# Nanobody mutations against an FKBP domain

The target is the FKBP-type PPIase domain of FK506-binding protein 2 from Podospora anserina.

Target sequence: GDKINVHYKGTLKSNGEKFDSSYDRQSPFSFKLGAGMVIKGWDEGLVDMCIGEKRTLTIGPSYGYGDRNVGPIPAGSTLVFETELVGIE

Starting nanobody, numbered sequentially along the chain: QLQLVESGGGLVQAGGSLRLSCTASGSIYAMGWFRQGPGKEREFVAYIYFSGGSIYYADSVKGRFTISRDNAKNTLYLQMNSLKSEDTAVYYCAAKISAIQRGPVWGKGTRVTVSS

Predicted structure:
């Protein structure tokens, strides 16, 4: 339920290509954890992180974007996120 | 908080051109334009992903509309040429801060009216 601040880099498991990075924007992403504001793999995978903790999430399509193409993310993609919890609000 | 400010709408004769602008107040993963005509549902127009630069257009506007960006100003543009009466709509800027967001942030809209 807390609002958390997370730095991350997202890549496609299939080819290692980066599709998003908060580091490229020099700004962590902030959201209320567990509130359905983000993909399911994030809401479940970031539970119980400590500030400063780094966690790698491998998210299959059912917990990600499913069978839909989403810009640079092909349908059915497995996603790899390297995450770092940088704050709790 | 992410804020989006649209401008550039107005009244234009068919065959004419308009350029819409949308300025974002924060970091952006993707931005785009949607529109809602009288009595119609909101429909996709064009979208750009800032990582990788991929651009997508609705079939109804391909060849007539061009989406572009100015990264230094954090601003998205929609150049609309060869306008038709069917293009009459409120045009909404939409943006995502992150790929993992479930939905975009929406602007207030800017009205475009194309007269015959």

All structures and changes in binding here come from computation, with nothing measured at the bench.

## Round 1: S27Q+Y29D

In the starting nanobody, S27 rests against target R25 and Y29 against target D20. With both mutated, predicted affinity falls sharply, and no reliable complex emerges. Putting aspartate beside the target's D20 plausibly swaps an aromatic contact for charge repulsion, though the glutamine may contribute too. The starting design stays.

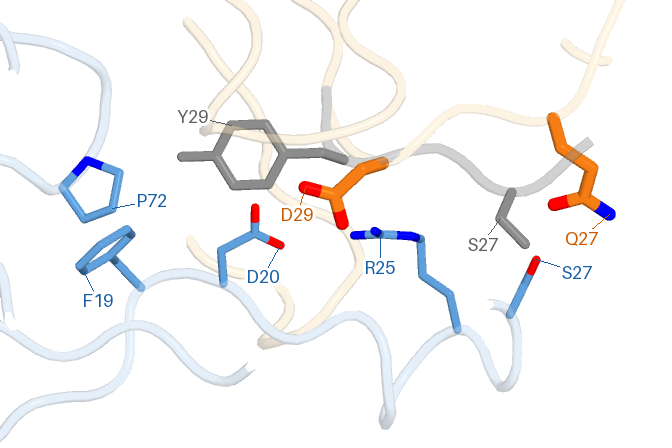
S27Q+Y29D near target D20 and R25, with old side chains in gray, new ones in orange and target residues in blue. Only one of the repeated predictions is pictured each time, with dashes for its possible hydrogen bonds; a bond that most other predictions lack is treated as absent in the text.

## Round 2: A99K

Binder A99 touches target F19 and D20, while its backbone hydrogen-bonds to D20 and Y65. Lysine is predicted to be severely damaging. The binding geometry becomes uncertain, but a long, charged side chain probably fits poorly where a methyl group sat.

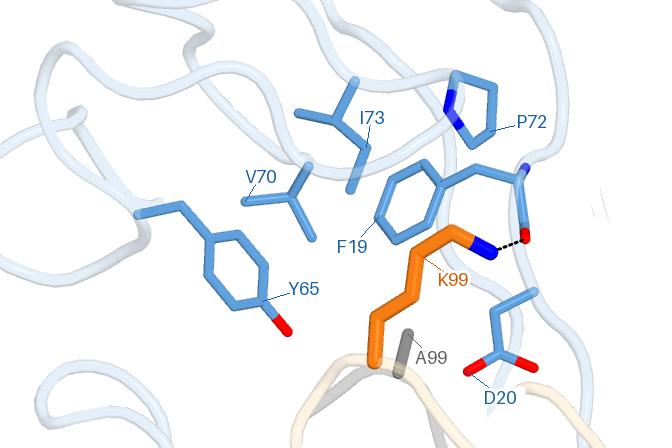
A99K among target F19, D20, Y65 and V70.

## Round 3: Y49T+I100L

Binder Y49 lies on the target's G71 and P72, hydrogen-bonding to the G71 backbone. Binder I100 occupies a hydrophobic pocket made of target F29, V38, I39, W42 and F81. The pair brings a large fall in predicted affinity, leaving no dependable model of the interface. Threonine may be too short to reach the loop, leucine's branching may not suit the pocket, or both.

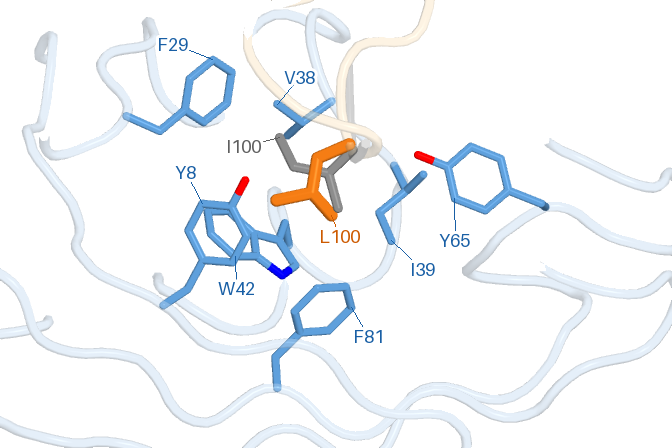
I100L among target F29, V38, I39, W42 and F81.

## Round 4: I100V

Besides occupying that pocket, binder I100 uses its backbone to hydrogen-bond with target I39 and Y65. When it is shortened to valine, predicted affinity rises.

V100 touches the same pocket residues and keeps the I39 bond, but loses the one to Y65, so the contacts do not explain the gain. Perhaps a smaller side chain that is still beta-branched sits with less strain. I100V is carried forward.

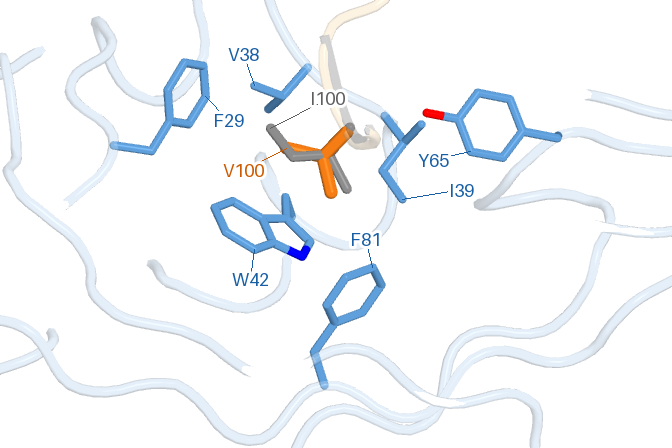
I100V surrounded by target F29, I39, W42, Y65 and F81.

## Round 5: Y29I+R102K

In the best design so far, Y29 touches target D20. Binder R102 runs along target G36, M37 and V38, hydrogen-bonding to the backbone of the latter two. Predicted affinity falls steeply with these mutations.

I29 contacts target R25 in place of D20. K102 keeps the backbone pairing with M37 but loses the G36 contact and the V38 hydrogen bond. Either the missing ring or the missing guanidinium group could be responsible.

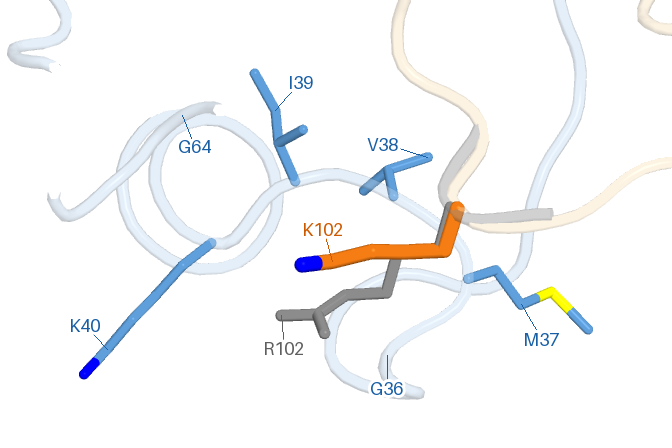
R102K beside target G36, M37 and V38.

## Round 6: Y49W+R102S

These mutations face separate target loops: binder Y49 meets G71 and P72, and R102 covers G36 through V38. The combination is predicted to be damaging.

W49 extends to target V70 but gives up the G71 hydrogen bond. S102 bonds to the target backbone at G36 and M37, and V100 regains its bond to target Y65. Those polar contacts may not repay the loss of arginine's packing and tyrosine's hydroxyl.

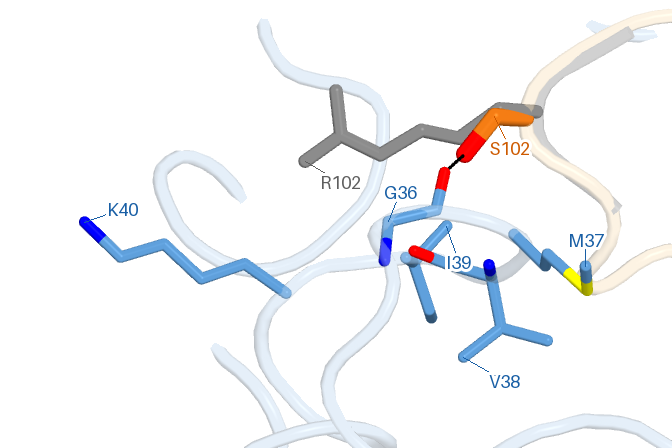
R102S alongside target G36, M37, V38 and I39.

## Round 7: Y29W+G103Y

Binder Y29 leans on target D20, while G103 has no lasting contact. Enlarging both is predicted to be advantageous.

W29 keeps the D20 contact, reaches target V70 and P72, and hydrogen-bonds to the backbone of target F19. Y103 only grazes target G36 and M37. An indole bridging two parts of the target is an appealing explanation, but the mutations are not tried separately. Both join the best design so far.

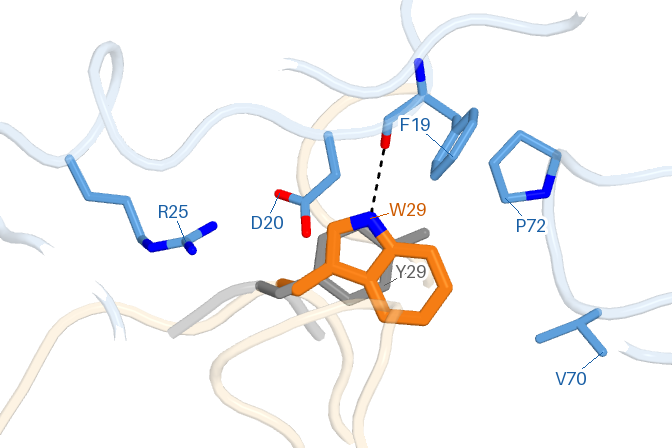
Y29W near target F19, D20, V70 and P72.

## Round 8: W29L+R102K

Binder W29 now spans target F19, D20, V70 and P72, and R102 lies against target M37 and V38. Predicted affinity falls when they are replaced.

L29 retains only D20. K102 still pairs with the M37 backbone, but its packing is limited to V38. Reduced coverage at both sites probably accounts for the loss.

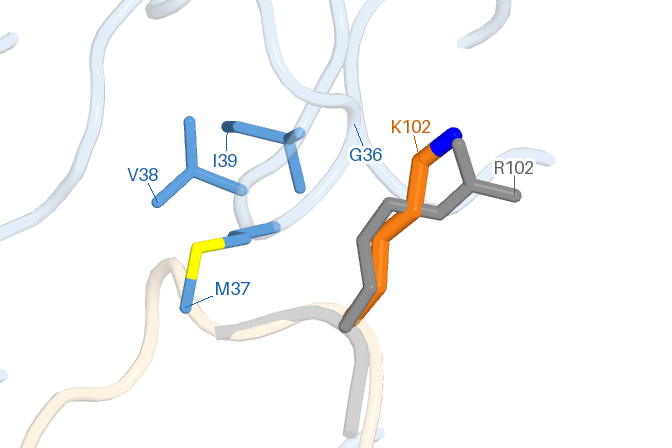
R102K next to target M37 and V38.

## Round 9: Y56N+A99W

Binder Y56 touches target G71, and A99 nestles against target F19 and D20. This pair is predicted to be very damaging.

N56 makes no persistent contact. W99 preserves alanine's backbone bonds and adds target V70, G71 and P72, but binder W29 loses V70 and P72. The tryptophans appear to compete for one surface, a reminder to check a residue's neighbors when it gains contacts.

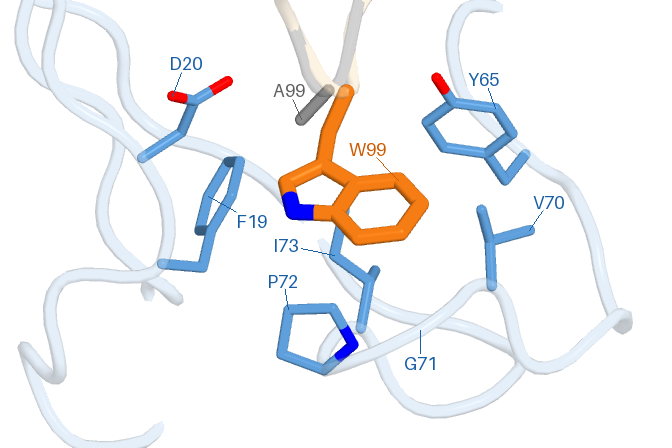
A99W among target F19, D20, V70, G71 and P72.

## Round 10: W29K+V100W

Binder W29 bridges target D20 and the loop around P72, while V100 sits in the hydrophobic pocket. Mutating both makes predicted affinity fall a long way, and the nanobody cannot be placed with confidence. Tryptophan is probably too large for the pocket, and lysine lacks the flat face of the ring it replaces.

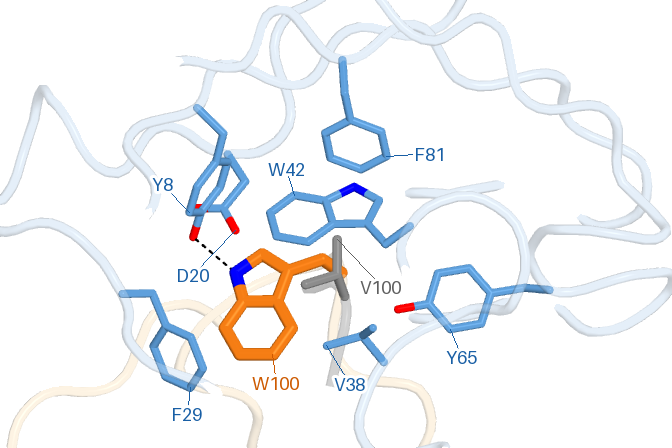
V100W with target Y8, F29, W42, Y65 and F81.

## Round 11: I97V

Binder I97 contacts target F29, and its backbone hydrogen-bonds to target R25. Valine is predicted to be tolerated, with essentially no change in affinity. Both interactions persist, suggesting that isoleucine's extra carbon contributes little. The best design so far keeps I97.

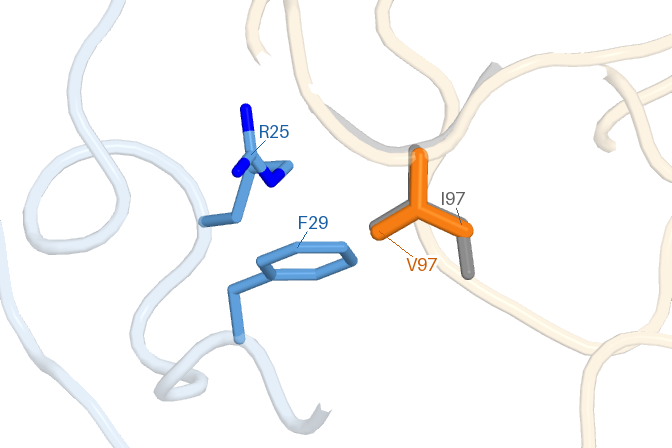
I97V beside target R25 and F29.

## Round 12: Y56H+V100W

Here the mutations replace binder Y56, which rests on target G71, and the pocket residue V100. The result is a steep fall in predicted affinity, with no trustworthy bound structure. V100W has now fared badly alongside different mutations, which points to overcrowding of the pocket without isolating it.

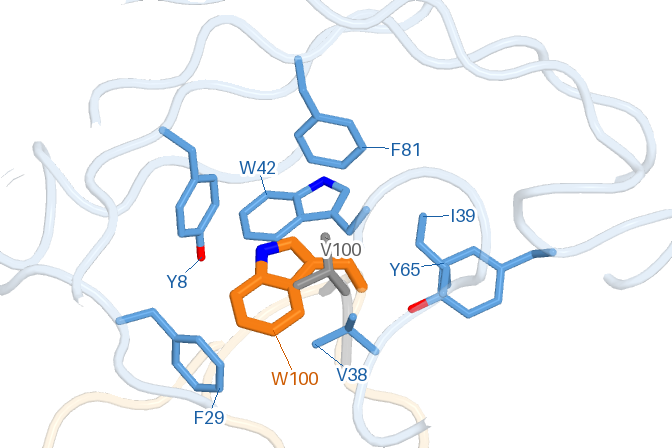
V100W amid target F29, V38, I39, W42 and F81.

## Round 13: Q101W+R102S

Binder Q101 touches target F29, and neighboring R102 covers target M37 and V38. Together, the mutations are predicted to be highly damaging.

W101 spreads over target F29, F31, M37 and V38, while S102 holds on to M37 but loses V38. The wider aromatic contact does not explain this outcome. Losing arginine may be costly, or the tryptophan may strain the binding loop.

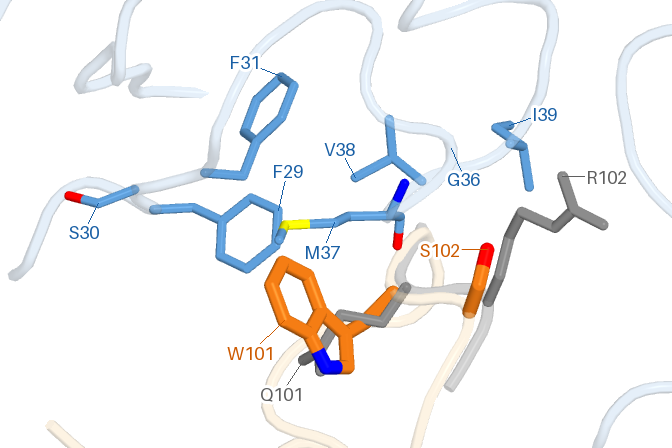
Q101W+R102S near target F29, F31, M37 and V38.

## Round 14: W29R

This time binder W29 changes alone, so the result speaks directly to its seat against target F19, D20, V70 and P72. Predicted affinity falls sharply.

R29 keeps the hydrogen bond to the F19 backbone and forms a salt bridge with D20, and V100 recovers its bond to target Y65. However, the contacts from position 29 to V70 and P72 disappear. Broad nonpolar contact seems more valuable here than a charge pair, which must pay to shed its water.

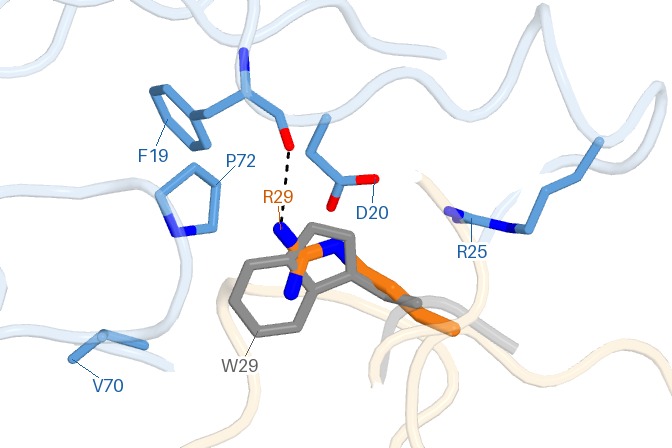
W29R with target F19, D20, V70 and P72.

## Round 15: S51M+S54I

Neither binder S51 nor S54 contacts the target consistently. With larger, nonpolar residues in their place, predicted affinity rises.

M51 reaches target F19 and P72, and I54 settles against target G71 and P72. They likely extend the hydrophobic patch that binder W29 and Y49 form around this proline, although their separate shares are unknown. Both mutations are carried forward.

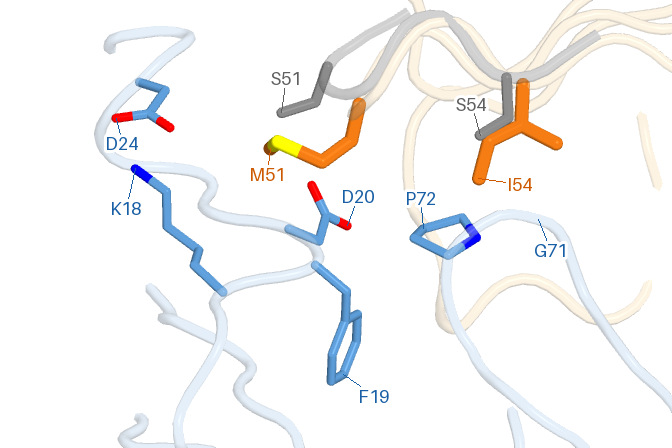
S51M+S54I near target F19, G71 and P72.

## Round 16: M51R+S98L

Binder M51 lies against target F19 and P72, while S98 hydrogen-bonds to target Y8 and touches F29. These mutations are predicted to be strongly damaging.

R51 leaves P72 and bonds to the backbone of target K18, bringing two positive charges close together. L98 touches Y8 but has no hydroxyl to bond with it. Nearby, V100 loses target F29, though it regains the Y65 bond and R102 reaches target G36. Repulsion and the lost serine bond are both plausible causes.

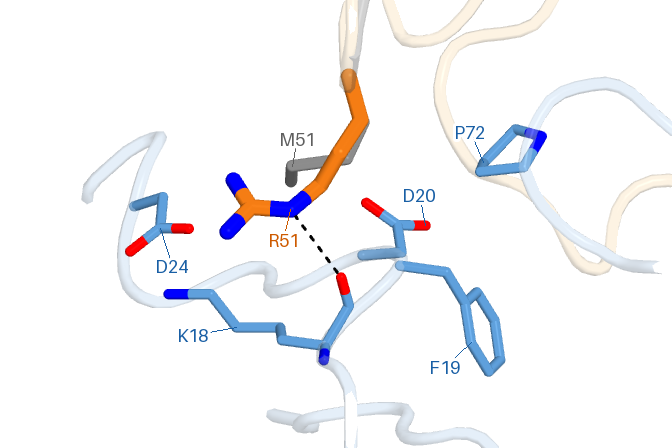
M51R beside target K18, F19 and P72.

## Round 17: V100P+Q101P

Binder V100 fills the pocket and pairs with the backbone of target I39, and Q101 rests on target F29. With consecutive prolines, predicted affinity falls drastically. No bound arrangement is convincing, possibly because the prolines restrict the loop to an unsuitable shape.

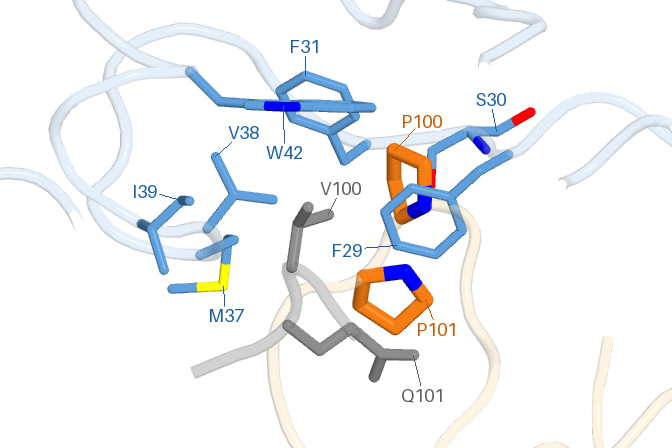
V100P+Q101P laid onto the earlier design's pose, near target F29, V38, I39 and W42.

## Round 18: V100P+Q101A

Proline again replaces binder V100 in the pocket, but alanine now takes the place of Q101 against target F29. Predicted affinity falls, though less than with the double proline.

P100 keeps the I39 backbone bond and contacts target Y8, F29, W42 and F81, but loses valine's packing with V38 and I39. A101 only brushes the target. This thinner contact may explain the loss, and the comparison with round 17 suggests that proline at 101 carries an extra cost in this setting.

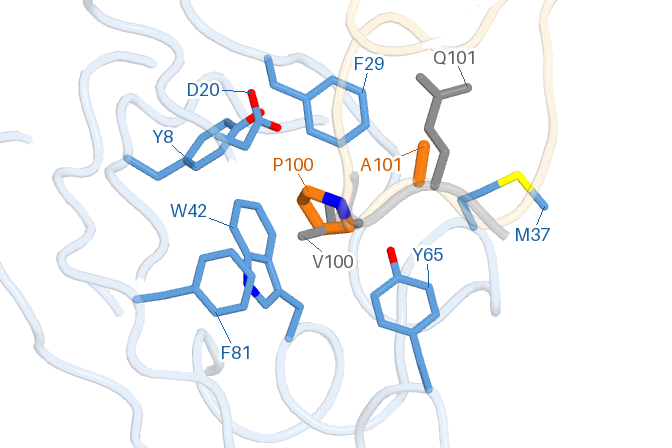
V100P+Q101A among target Y8, F29, W42 and F81.

## Y29W+S51M+S54I+I100V+G103Y

The best design overall comes from round 15 and includes the mutations from rounds 4 and 7. Its predicted affinity is far above that of the starting nanobody, and its interface is modelled with confidence.

Final sequence: QLQLVESGGGLVQAGGSLRLSCTASGSIWAMGWFRQGPGKEREFVAYIYFMGGIIYYADSVKGRFTISRDNAKNTLYLQMNSLKSEDTAVYYCAAKISAVQRYPVWGKGTRVTVSS

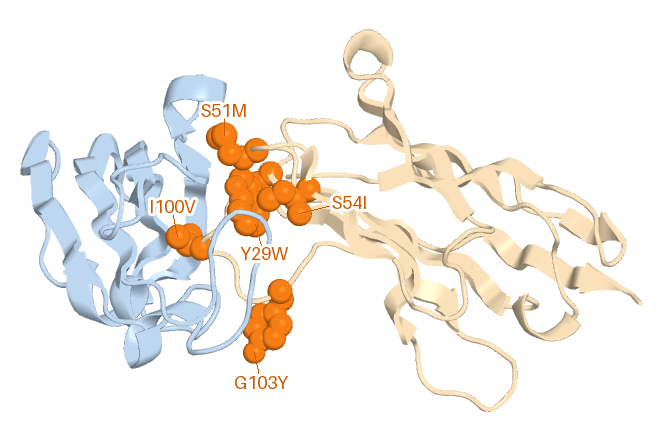
The whole final complex, with the target in pale blue, the binder in pale orange and the side chains that differ from the start as orange spheres.

## What this target wants from a binder

Binder residues 97 to 102 carry the core of the modelled interface. The predictions favor a compact hydrophobic residue at 100, with valine ahead of isoleucine, and a small one at 99. Isoleucine and valine both serve at 97. They also favor keeping S98 for its bond to target Y8, Q101 against target F29, and R102 along target M37 and V38, although these three are only ever changed alongside another position.

Around target F19 and P72, the predictions favor aromatic and nonpolar coverage: tryptophan at binder position 29, tyrosine at 49, methionine at 51 and isoleucine at 54.

The clearest things to avoid are arginine at binder position 29 and lysine at 99, each predicted to be very damaging alone. Paired mutations also argue against smaller or other charged residues at 29, tryptophan at 99 or 100, positive charge near target K18, and proline at 100 or 101.